Target, chromosomal replication initiator DnaA C-terminal domain-containing protein (possibly a single domain): MHYPIFKQYRSQVSELFDINEEEMFRKSKRRDIVDARHLLYFLCSERPMRVRYIKQYMDDNGYSVGHSTIIHGIKLVKERLSYDEDLATIINTIQSCAII

Starting nanobody (VHH): QVQLVETGGGLVQAGGSLRLSCATSGFIFKKDFRGWYRQAPGKERELVASILKIGLTSYADSVKGRFTISRDNAKNTISLEMNSLKPDDTAVYYCNILRFFSRSPTNWGQGTQVTVSS

The site was mostly helical. The target's Leu16, Phe17, Leu87 and Ile90 offered a hydrophobic surface, bordered by Glu15, Asp18, Asp86, Thr89 and Thr93. Numbering is sequential along each chain, with no antibody scheme. All structures and binding changes came from a computational model, and none was measured. Each design was compared with its parent, the best sequence up to that point.

## Design 1: K31R/L52I

Binder Lys31 in CDR1 lay against target Phe17, and Leu52 in CDR2 against target Thr93. With K31R/L52I, predicted binding came out weaker than for the parent. The complex could not be placed reliably, so neither conservative change could be singled out.

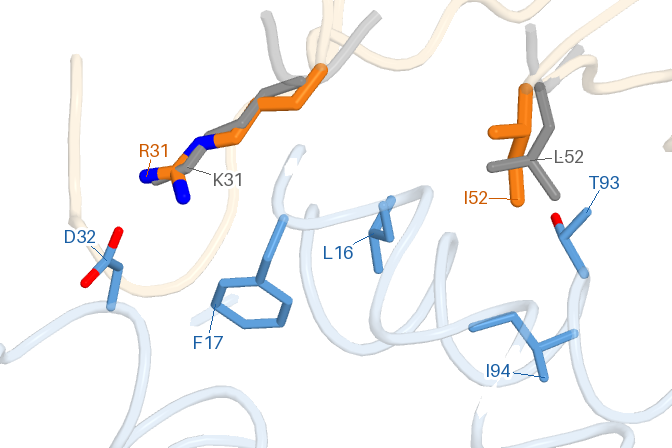
K31R/L52I near target Leu16, Phe17 and Thr93, with old side chains gray, new ones orange and target residues blue. Each close-up shows one of several predicted models, with close polar atoms joined by dashes; a bond that most other predictions lack is treated as absent in the text.

## Design 2: L56I/L98F

Binder Leu56 in CDR2 touched target Thr93 and Cys97, while Leu98 in CDR3 met Asp86, Thr89 and Ile90. L56I/L98F made modelled binding weaker. Ile56 traded Thr93 for Gln12, and Phe98 kept the same partners. Binder Phe33 lost target Leu16 and framework Tyr37 lost its hydrogen bond to Asp86, suggesting that the new shapes disturbed neighboring contacts.

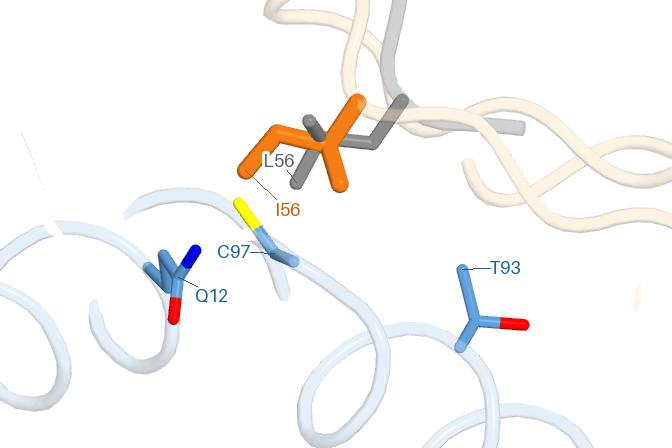
L56I with target Gln12, Thr93 and Cys97.

## Design 3: S58A

Binder Ser58 in CDR2 rested on target Thr93. Once S58A was in the sequence, predicted affinity was essentially unchanged. Alanine made the same contact, so the hydroxyl seemed dispensable. The starting sequence remained the parent.

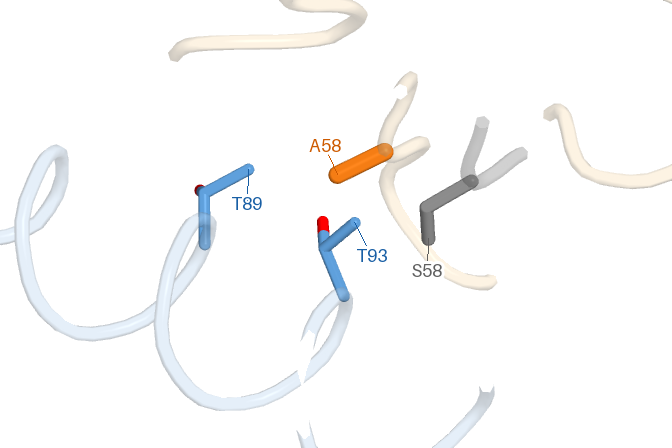
S58A with target Thr89 and Thr93.

## Design 4: F100L/S102D

In CDR3, Phe100 contacted target Leu16, Phe17, Asp86, Leu87 and Ile90, while Ser102 grazed Arg80 and Asp84. With F100L/S102D, computed binding came out far stronger, and this became the parent.

Leu100 kept Leu16, Phe17 and Ile90, and Asp102 only brushed Arg80. Binder Leu52 and Ile54 reached target Leu16, and Arg99 gained a salt bridge to Asp86, although hydrogen bonds from Tyr37 to Asp86 and from the Phe101 backbone to Asp84 disappeared. The smaller leucine may have let the loops settle closer, and aspartate may have suited the positive Arg80, but their contributions were not separated.

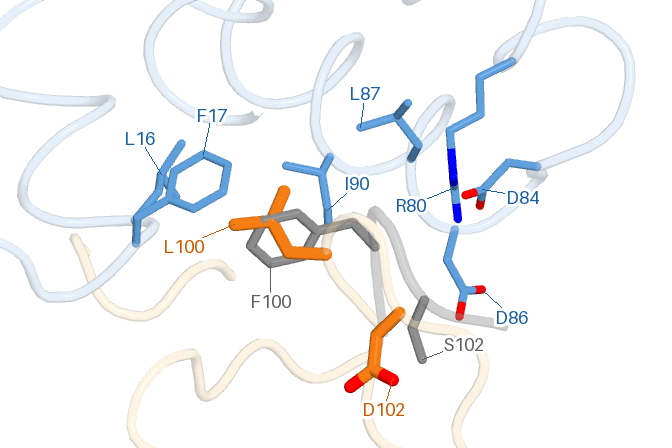
F100L/S102D with target Leu16, Phe17, Arg80, Asp86 and Ile90.

## Design 5: K53Y/L56W

In CDR2, Lys53 formed a salt bridge with target Asp18, and Leu56 lay against Ile94 and Cys97. K53Y/L56W made predicted binding far weaker. No dependable binding mode emerged. The two large rings may have crowded the interface.

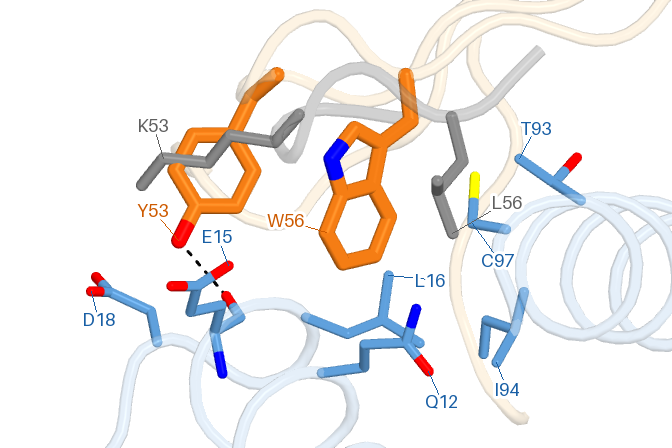
K53Y/L56W with target Asp18, Ile94 and Cys97.

## Design 6: S50F/T57L

In CDR2, Ser50 hydrogen-bonded to target Thr93, which Thr57 just grazed. Once S50F/T57L was in the sequence, expected affinity was much lower.

Phe50 pressed against Ile90 and Thr93, Leu57 stayed peripheral, and the nanobody shifted. It gained hydrogen bonds to target Glu15, but Lys31, Phe33 and Leu52 came away from target Phe17, Leu16 and Ile90, respectively. A ring in the serine's small space plausibly displaced the binder.

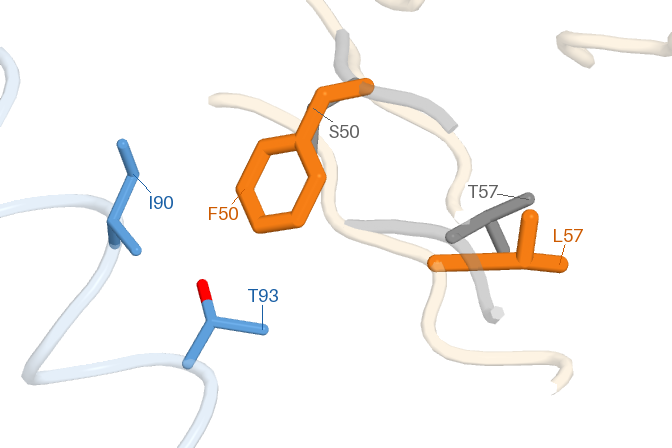
S50F/T57L with target Ile90 and Thr93, the parent laid onto the new pose.

## Design 7: L52F

Binder Leu52 sat among target Leu16, Ile90 and Thr93. With L52F, modelled binding came out weaker. Phe52 lost Ile90, while binder Ile54 lost target Gln12 and Leu16, and Leu56 lost Ile94. The rigid ring probably fitted less well and held its neighbors away.

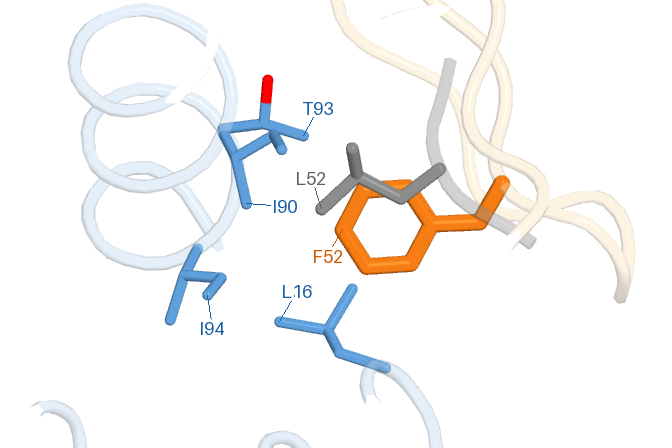
L52F with target Leu16, Ile90, Thr93 and Ile94.

## Design 8: F33M/F101Y

Phe33 in CDR1 touched target Leu16 and Ile90. Phe101 in CDR3 occupied a pocket formed by target Phe17, Asp35, Leu39, Arg80 and Leu87. F33M/F101Y made computed binding far weaker. The binder's placement became uncertain. Either losing the ring at 33 or burying a hydroxyl at 101 could have been responsible.

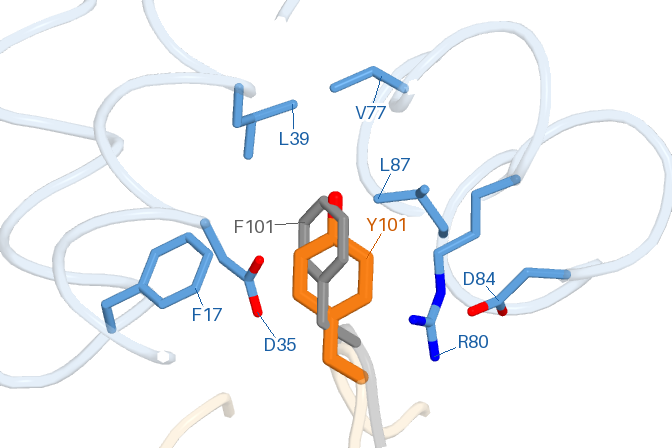
F101Y with target Phe17, Asp35, Leu39, Arg80 and Leu87.

## Design 9: I54F

Binder Ile54 in CDR2 contacted target Gln12, Glu15 and Leu16. Once I54F was in the sequence, predicted affinity was higher, and this became the parent. Phe54 retained only Glu15, binder Leu56 lost target Ile94, and Arg103 gained Tyr83. A broad ring may have covered this edge of the site better, but the contacts did not clearly explain the gain.

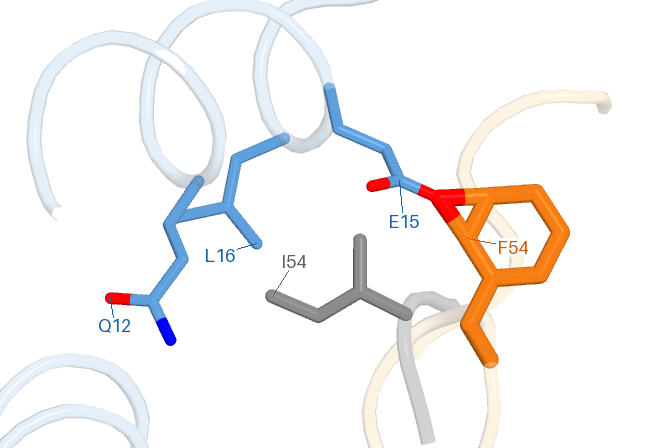
I54F with target Gln12, Glu15 and Leu16.

## Design 10: F33L/L56V

Binder Phe33 touched target Leu16, and Leu56 touched Cys97. With F33L/L56V, predicted binding came out weaker. Both contacts survived, and Val56 added Thr93. The smaller side chains may have filled space less completely, though the contacts gave no clear cause.

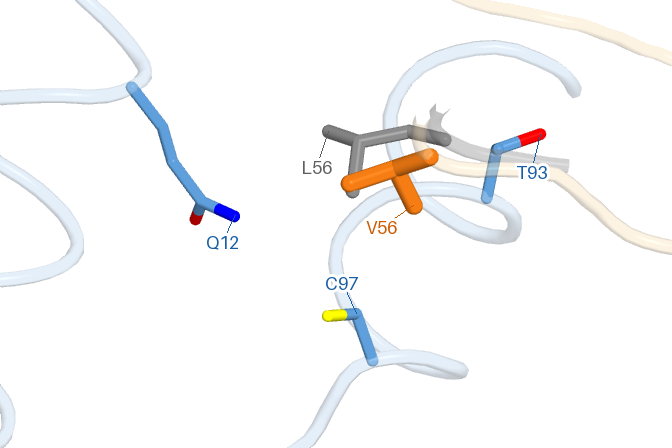
L56V with target Gln12, Thr93 and Cys97.

## Design 11: F101G

Binder Phe101 filled the pocket between target Phe17, Asp35, Leu39, Arg80 and Leu87. F101G made modelled binding far weaker. No reliable arrangement was found. Glycine would empty the pocket and loosen CDR3, which suggested that this ring was an anchor.

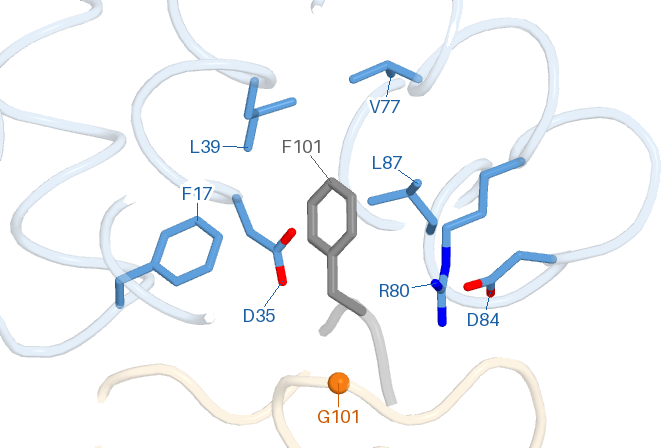
F101G laid onto the parent's pose, with target Phe17, Asp35, Leu39, Arg80 and Leu87.

## Design 12: S50H/R99N

Binder Ser50 hydrogen-bonded to target Thr93. Arg99 held target Asp86 through packing, a backbone hydrogen bond and a salt bridge. Once S50H/R99N was in the sequence, computed affinity was much lower. The model could not settle on a complex. Histidine may have crowded Thr93, and asparagine could not supply the charge pairing.

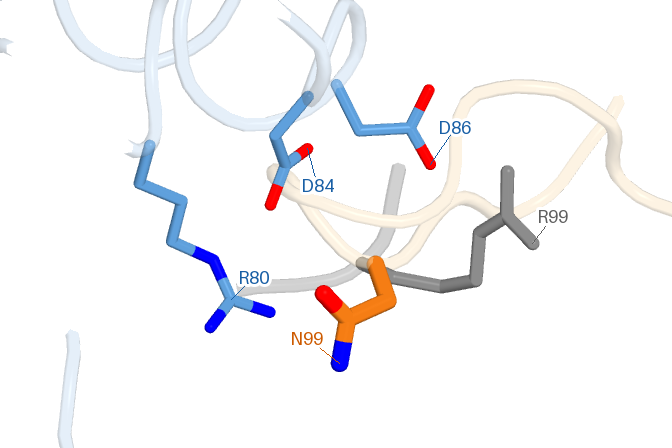
R99N laid onto the parent's pose, with target Arg80, Asp84 and Asp86.

## Design 13: K53S/S58A

Binder Lys53 by now only skimmed target Glu15 and Asp18, and Ser58 rested on Thr93. With K53S/S58A, predicted binding came out stronger, and this became the parent.

Ser53 grazed Glu15 and Ala58 kept Thr93. Binder Phe54 gained target Gln12 and Leu56 regained Ile94, while Arg99 packed less against Asp86. Since S58A alone had been neutral in an earlier parent, K53S was the likelier contributor. Shortening a poorly engaged lysine may have let CDR2 settle.

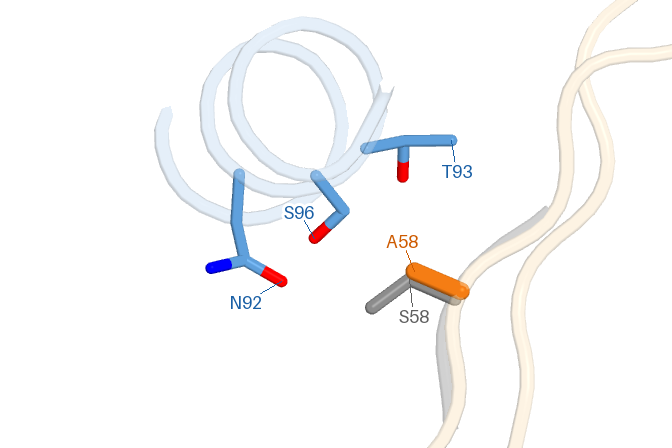
S58A with target Asn92, Thr93 and Ser96.

## Design 14: L98V

Binder Leu98 lay against target Asp86, Thr89 and Ile90. L98V made expected binding far weaker. The predicted complex was too uncertain to give contacts. Valine, shorter and branched next to the backbone, probably could not reach this helix as leucine did.

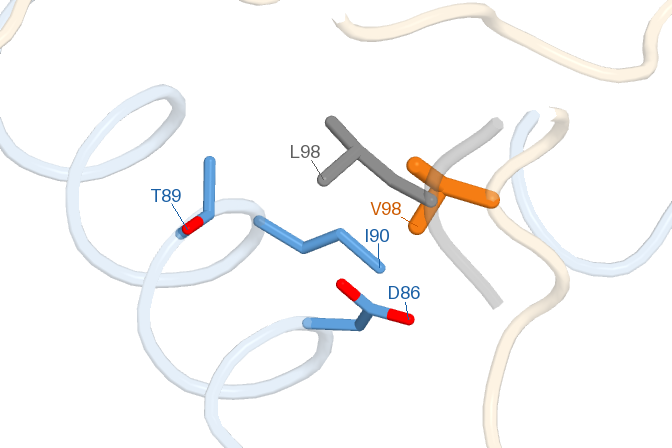
L98V with target Asp86, Thr89 and Ile90.

## Design 15: K30L

Binder Lys30 in CDR1 lay against target Asp18. Once K30L was in the sequence, modelled affinity was much lower. Leu30 found no consistent partner, and neighboring Lys31 lost target Phe17. A long, positive side chain beside the aspartate may have helped hold CDR1 in place.

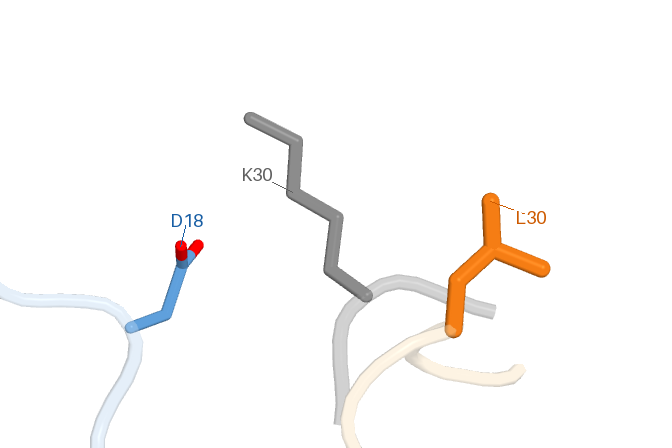
K30L with target Asp18.

## Design 16: F33G/F101G

Binder Phe33 covered target Leu16 and Ile90, while Phe101 met Phe17, Asp35, Arg80 and Leu87. With F33G/F101G, computed binding came out far weaker. No trustworthy placement remained. F101G alone had done the same, so this said little about position 33.

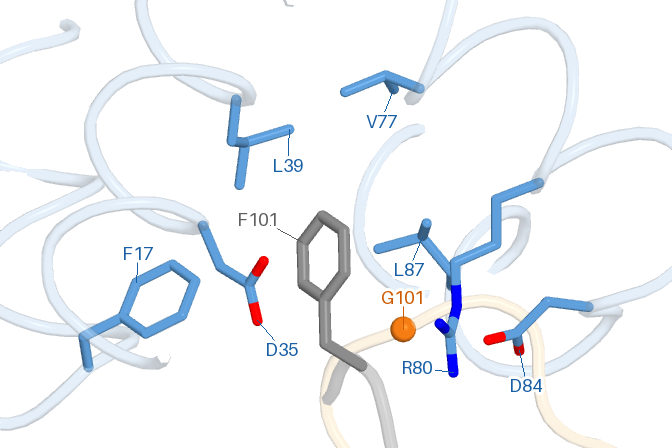
F101G laid onto the parent's pose, with target Phe17, Asp35, Arg80 and Leu87.

## Design 17: F54I/F101H

Binder Phe54 contacted target Gln12, Glu15 and Leu16, and Phe101 met Phe17, Asp35, Arg80 and Leu87. F54I/F101H made predicted binding far weaker.

Ile54 lost Leu16. His101 kept Phe17 and hydrogen-bonded to Asp35 but lost Arg80 and Leu87, and binder Lys31 left target Phe17. The hydrogen bond seemingly did not repay the lost packing, although undoing the favorable I54F probably contributed too.

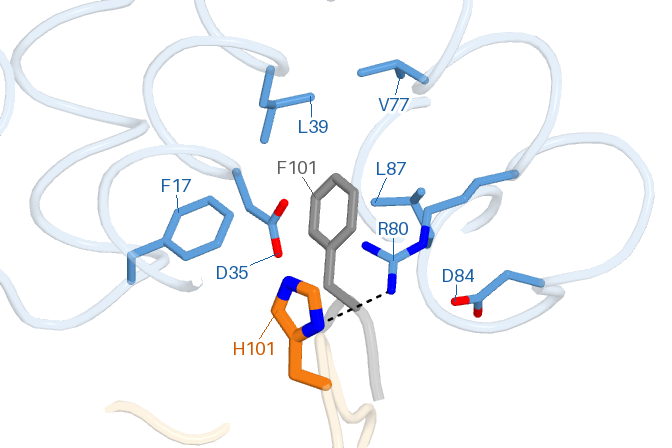
F101H with target Phe17, Asp35, Arg80 and Leu87.

## The best design

Design 13 was the best overall, carrying K53S/I54F/S58A/F100L/S102D. Its interface was modelled with confidence, and its predicted binding was far stronger than that of the starting nanobody.

Final sequence: QVQLVETGGGLVQAGGSLRLSCATSGFIFKKDFRGWYRQAPGKERELVASILSFGLTAYADSVKGRFTISRDNAKNTISLEMNSLKPDDTAVYYCNILRLFDRSPTNWGQGTQVTVSS

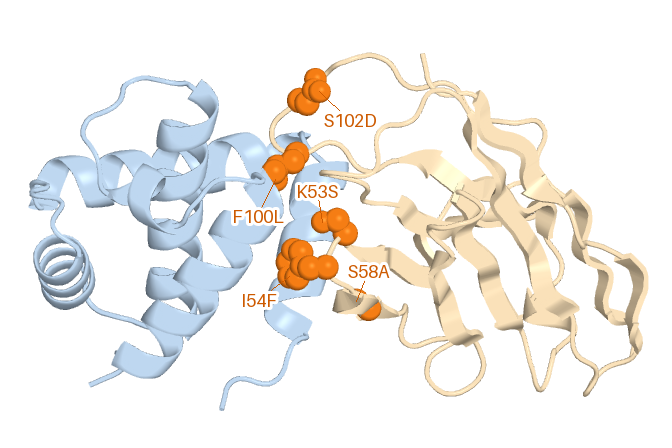
The final complex, with the target pale blue, the binder pale orange and side chains that differ from the start as orange spheres.

## What this target wants

The predictions favored closely fitted hydrophobic side chains in CDR3: Phe101 in the pocket by target Phe17 and Leu87, Leu98 against Thr89 and Ile90, and Leu100 over Leu16, Phe17 and Ile90, the last tested only together with Asp102. In CDR2 they favored Leu52 against target Ile90 and Thr93, and an aromatic Phe54 by Glu15. Binder Phe33 and Leu56 completed the packing, though both were changed only in pairs.

Around this core, the favored design set positive side chains beside target acids, Lys30 at Asp18 and Arg99 at Asp86. It had small residues at binder positions 50, 53 and 58, with Ser50 hydrogen-bonded to target Thr93.

The predictions argued most directly against removing the ring at binder position 101, shortening Leu98, enlarging Leu52 or making Lys30 hydrophobic. Paired mutations also counted against polar rings at 101 and bulky residues at 50, 53 or 56. Even swaps between similar hydrophobic residues changed predicted binding, so shape appeared to matter as much as chemical class.